# Editing a minibinder against the flagellar protein FliT

The target is FliT from Enterobacterales: MLSDVKEQIQALLALNQRLSALAQQEGWEAFSEEIVEYTQRMKALCACDFSQADAVCLAQLLAEDAQLMQCIPARLATLHGEIAALRKSRQSARAYAVL

The starting design is a 94-residue minibinder: FLAKLQRSQAEVERLVAEFQEAVKRGDPDLFSRIKPALDAASKHHKVLAGYGMPILLTSEKVRRAAEAGDDEAVEELMEEADELLEEAEEAVND

The site stretches along FliT's helices. The binder's first helix lies against a nonpolar patch around target Leu58 and Leu62. Its second runs past target Phe50, Asp65 and Met69 to a hydrophobic cluster around Trp28, Ile72 and Leu76. Its third offers acidic side chains to target Arg87, Arg90 and Arg94.

All structures and outcomes here are computed predictions, untested by experiment. Each mutant is made from the best design so far and compared with it.

## 1. Binder position 55

Isoleucine 55 to valine leaves predicted affinity about the same and is not kept. Both side chains rest against target Leu76, so isoleucine's extra carbon seems dispensable.

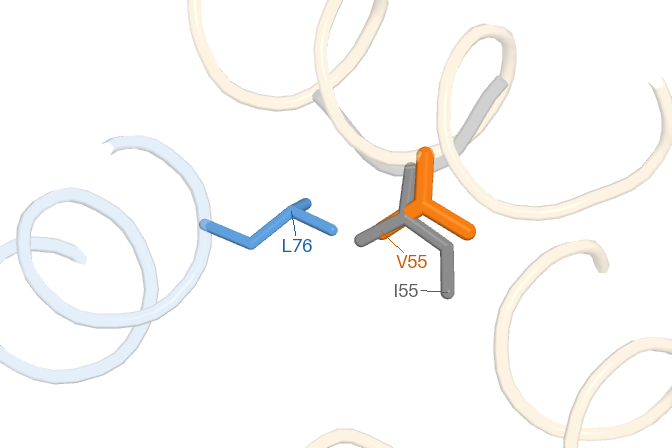
Isoleucine 55 (gray) to valine (orange), with target Leu76 in blue. In every panel, a dashed line is a polar contact in that particular model; the text goes by what most predictions agree on, which may be fewer bonds.

## 2. Binder positions 60 and 71

Glutamate 60 to leucine with aspartate 71 to glutamine is computed to be neutral, and neither stays. Leu60 loses the salt bridge to target Arg75 but still meets Trp28 and Leu79. Gln71 hydrogen-bonds to target Arg90 in place of a charge pair. The remaining contacts may compensate for the lost bridges.

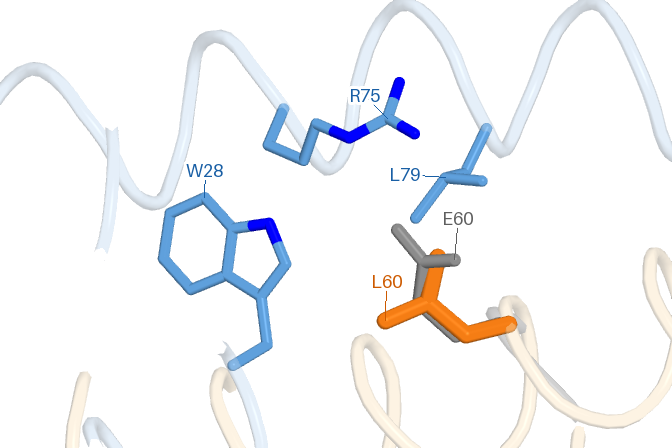
Glutamate 60 to leucine, with target Trp28, Arg75 and Leu79.

## 3. Binder positions 17 and 92

Alanine 17 to glycine with valine 92 to threonine gives a predicted gain, and both carry forward. Neither position steadily touches FliT before or after. Binder Leu38 picks up target Leu62, but the contacts offer no direct explanation.

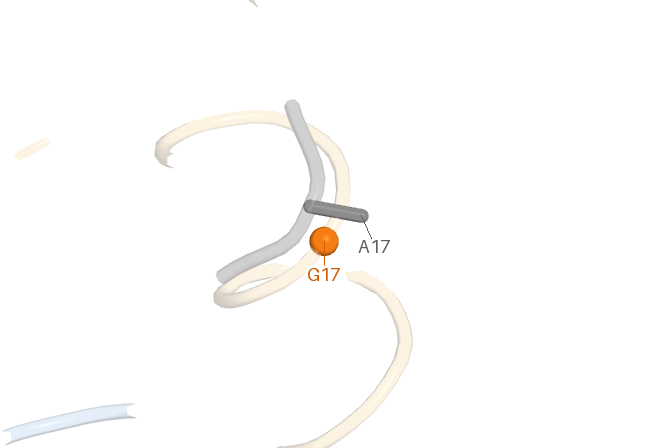
Alanine 17 to glycine, with no target residue close enough to draw.

## 4. Binder position 43

Lysine 43 to aspartate makes little difference to the prediction and is set aside. Neither side chain has a lasting target contact, which probably explains why the charge reversal is tolerated.

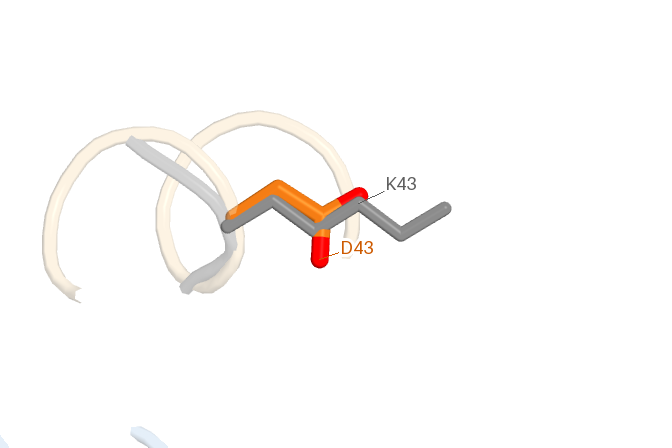
Lysine 43 to aspartate, with no target residue close enough to draw.

## 5. Binder positions 9 and 19

With glutamine 9 to leucine and phenylalanine 19 to tryptophan, predicted affinity decreases sharply, and the pair is dropped. Leu9 reaches target Met69 and Gln70 but cannot make glutamine's hydrogen bond to the backbone of target Ala66.

Trp19 keeps target Leu58, Ala59 and Leu62 and adds Ala55, yet binder Val16, Val23 and Ile34 lose contacts nearby. The larger ring may crowd its neighbors, though either edit could be responsible.

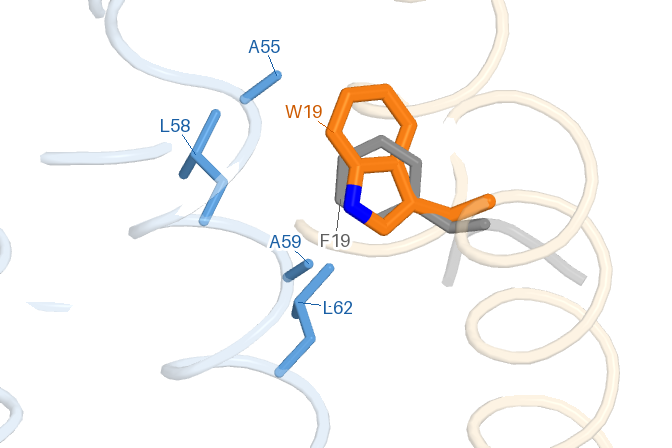
Phenylalanine 19 to tryptophan, with target Ala55, Leu58, Ala59 and Leu62.

## 6. Binder positions 48 and 56

Leucine 48 to tyrosine with leucine 56 to glutamate comes out far behind in the prediction and is discarded. Leu56 nestles among target Trp28, Ile72, Arg75, Leu76 and Leu79. Glutamate forms a salt bridge with Arg75 but lets go of Ile72 and Leu76, and a charge in such oily surroundings plausibly costs more than the bridge returns. Binder Tyr48 also loses target Met69, so the blame may be shared.

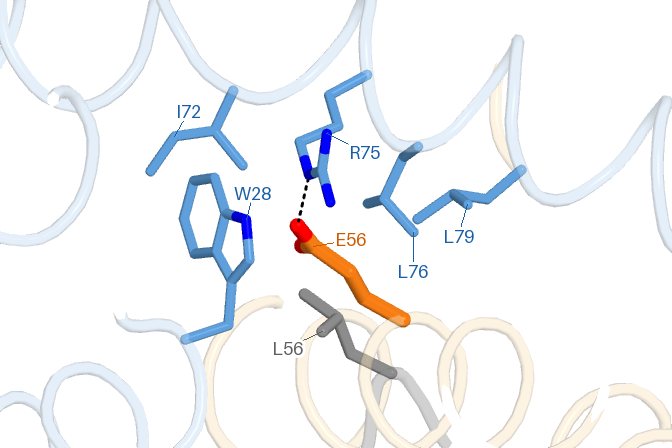
Leucine 56 to glutamate, with target Trp28, Ile72, Arg75, Leu76 and Leu79.

## 7. Binder position 71

Aspartate 71 to proline leaves the modelled interaction about as strong, so aspartate stays. The salt bridge to target Arg90 gives way to a glancing contact. As in mutant 2, this bridge looks expendable, perhaps because binder Glu75 also pairs with that arginine.

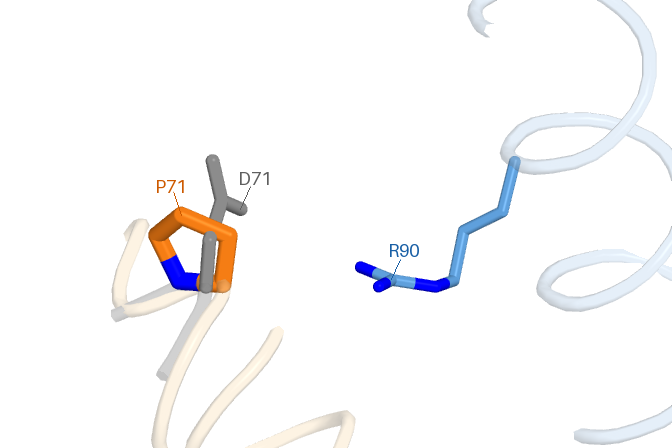
Aspartate 71 to proline, with target Arg90.

## 8. Binder position 46

Lysine 46 to histidine increases predicted affinity and joins the best design so far. Lysine has no steady partner, whereas histidine sits against target Thr39 and Met69 and hydrogen-bonds to Asp65. A compact ring with polar nitrogens seems well suited to this spot, covering surface while satisfying the acid beside it.

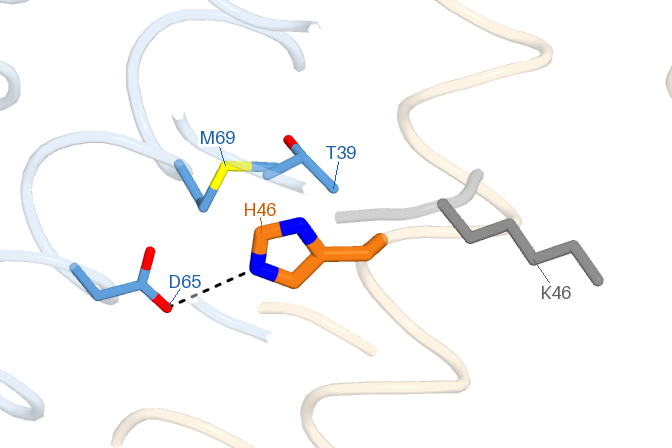
Lysine 46 to histidine, with target Thr39, Asp65 and Met69.

## 9. Binder positions 2 and 13

Leucine 2 to phenylalanine with glutamate 13 to serine comes out level in the prediction and is not adopted. Phe2 keeps target Leu76 and trades Ala77 for His80, apparently an even exchange. Ser13 gives up only a faint contact with target Gln70.

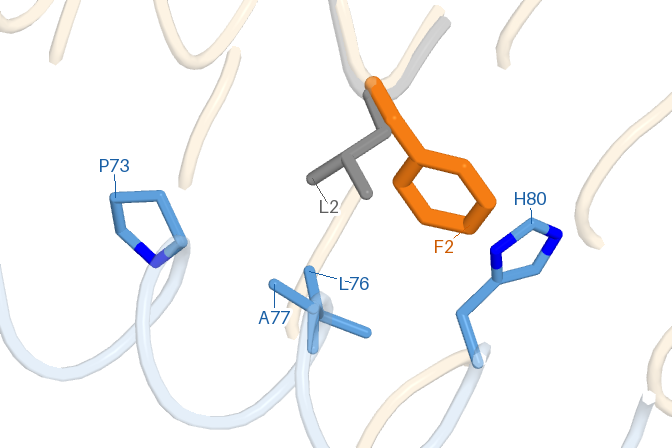
Leucine 2 to phenylalanine, with target Pro73, Leu76, Ala77 and His80.

## 10. Binder positions 9 and 30

Glutamine 9 to leucine with leucine 30 to tyrosine brings a large predicted loss and is rejected. Tyr30 makes fuller contact with target Gln52 and Ala55, but Leu9 forfeits hydrogen bonds to the backbone of target Ala66 and Gln70. Mutant 5 shares this leucine and a similar outcome, making the lost bonds a likely cause, although neither mutant isolates the edit.

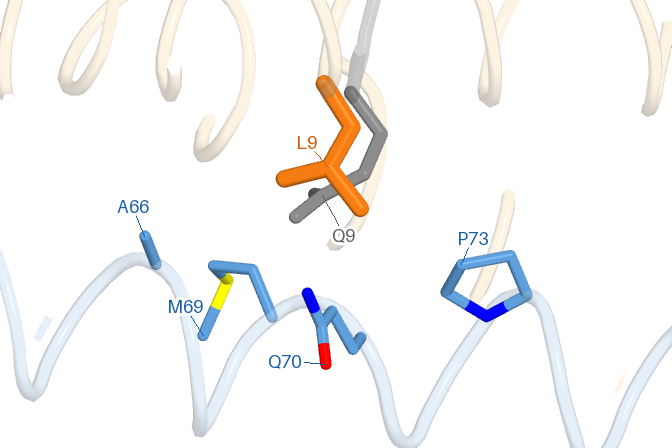
Glutamine 9 to leucine, with target Ala66, Met69, Gln70 and Pro73.

## 11. Binder positions 52 and 78

Glycine 52 to leucine with methionine 78 to valine is computed to be unfavorable, and neither is kept. Leu52 reaches target Ile72, Pro73 and Leu76, but the binder shifts and its Leu2 and Leu5 lose their hold on that area. The shorter Val78 loses target Leu86 and only grazes Arg87. Added bulk at one position, missing reach at the other, or both could explain the result.

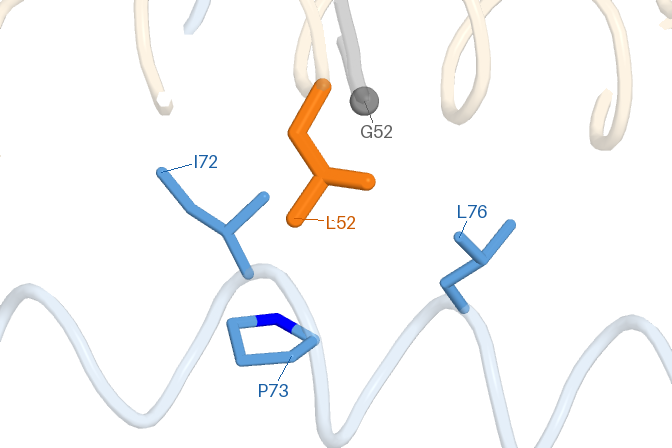
Glycine 52 to leucine, with target Ile72, Pro73 and Leu76.

## 12. Binder positions 30 and 45

After leucine 30 to alanine and histidine 45 to glutamine, predicted affinity holds steady, and the edits are left behind. Binder Leu30 only brushes target Gln52 and Ala55, so there is little to lose. Gln45 preserves the contact with target Met69, suggesting that a ring is optional here.

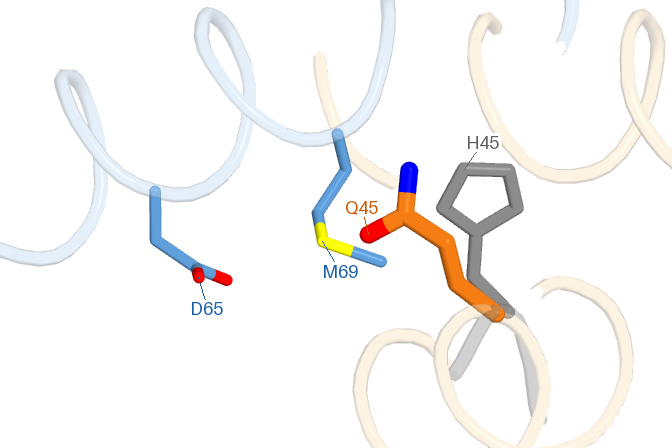
Histidine 45 to glutamine, with target Asp65 and Met69.

## 13. Binder positions 30 and 31

Leucine 30 to aspartate with phenylalanine 31 to glutamine is a predicted tie and does not carry forward. Asp30 has no steady target contact. Gln31 exchanges the ring's contacts with target Phe50, Ser51 and Gln52 for a hydrogen bond to Gln52. This end of the site appears to accept either chemistry.

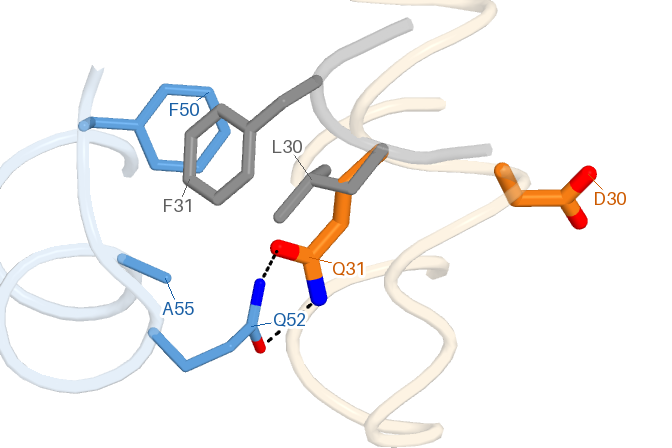
Phenylalanine 31 to glutamine and leucine 30 to aspartate, with the old binder laid onto the new pose beside target Phe50, Gln52 and Ala55.

## 14. Binder positions 55 and 66

With isoleucine 55 to leucine and alanine 66 to glycine, the modelled interaction gets weaker, so both are dropped. Leu55 still meets target Leu76, while Gly66 hardly reaches target Leu86. Glycine removes a methyl group and tends to loosen helices, making it the likelier cause, though the pair is not separated.

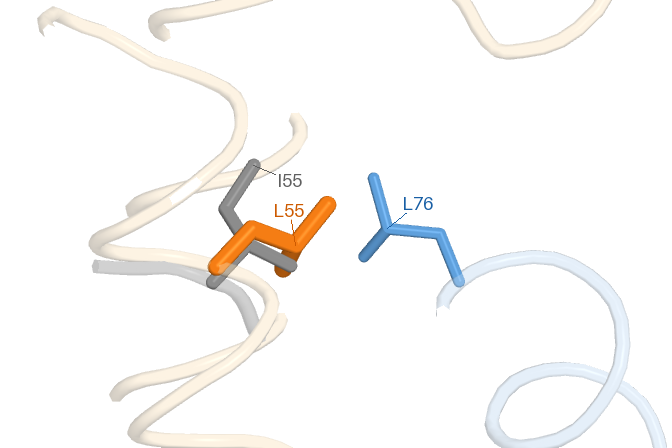
Isoleucine 55 to leucine, with target Leu76.

## 15. Binder position 46

Histidine 46 to arginine decreases predicted affinity, and histidine stays. The contacts with target Thr39 and Met69 disappear, along with the hydrogen bond to Asp65. Arginine, like lysine, finds no stable partner, which suggests that histidine's shape and bonding geometry matter more than a positive charge near the acid.

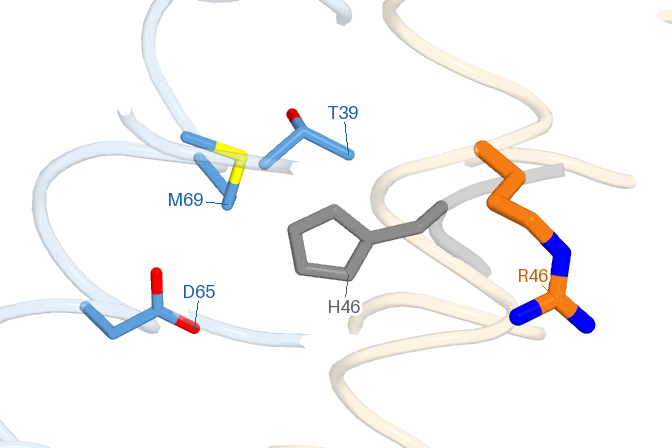
Histidine 46 to arginine, with target Thr39, Asp65 and Met69.

## 16. Binder positions 35 and 43

Lysine 35 to leucine with lysine 43 to tyrosine comes out ahead in the prediction, and both are kept. Leu35 gives up a hydrogen bond to the backbone of target Cys46 but remains against Phe50 and Leu58, natural partners for a nonpolar side chain.

Tyr43 lies against target Thr39 and Lys43, where neither lysine nor aspartate makes steady contact. Nearby, binder Ser42 gains a hydrogen bond to target Asp65. Either edit, or both, may supply the improvement.

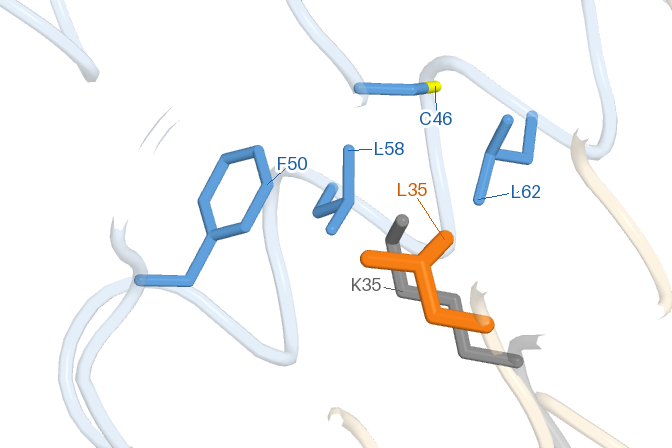
Lysine 35 to leucine, with target Cys46, Phe50, Leu58 and Leu62.

## 17. Binder position 19

Phenylalanine 19 to isoleucine is computed to be strongly unfavorable and is rejected. The ring spans target Leu58, Ala59 and Leu62, while isoleucine retains only Ala59. Being hydrophobic is apparently not enough without the reach to cover both leucines. Tryptophan has that reach, but mutant 5 gives no sign that extra bulk helps.

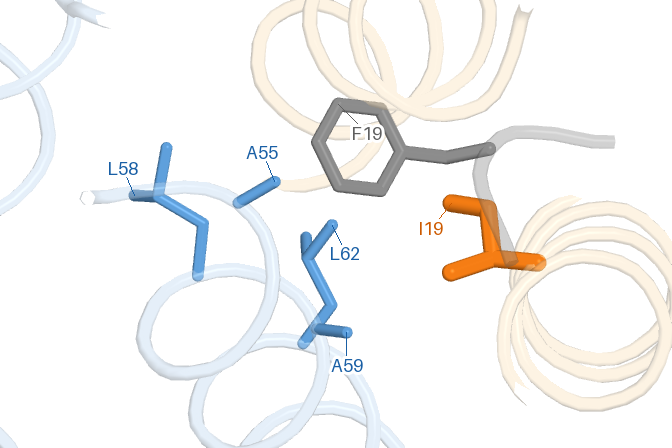
Phenylalanine 19 to isoleucine, with target Ala55, Leu58, Ala59 and Leu62.

## The resulting design

The overall best is mutant 16, a large predicted gain over the start, with a confidently modelled interface. It carries alanine 17 to glycine, lysine 35 to leucine, lysine 43 to tyrosine, lysine 46 to histidine and valine 92 to threonine.

Its sequence is: FLAKLQRSQAEVERLVGEFQEAVKRGDPDLFSRILPALDAASYHHHVLAGYGMPILLTSEKVRRAAEAGDDEAVEELMEEADELLEEAEEATND

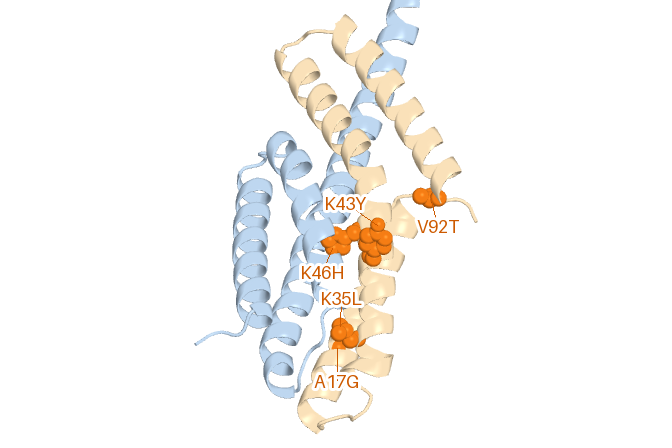
The final complex, with FliT in pale blue, the binder in pale orange and side chains that differ from the start as orange spheres.

## What FliT wants from a binder

The predictions most clearly favor phenylalanine at binder position 19, spanning target Leu58 and Leu62, and histidine at 46, bonding to target Asp65. Evidence from paired edits also favors glutamine at 9 for bonds to the target backbone, leucines at 35 and 56 for the nonpolar patches, and tyrosine at 43. Binder Gly17 and Thr92 help as a pair for unclear reasons, while positions 31, 45, 60 and 71 tolerate the replacements tried.

The predictions argue against isoleucine at binder position 19 and long, positive side chains at 46. Less certainly, they discourage leucine at 9, a charge at 56, bulk at 52, and trimming the side chains at 66 and 78 that cover target Leu86. Overall, they favor closely fitted nonpolar contacts and well-placed hydrogen bonds over charge pairing alone.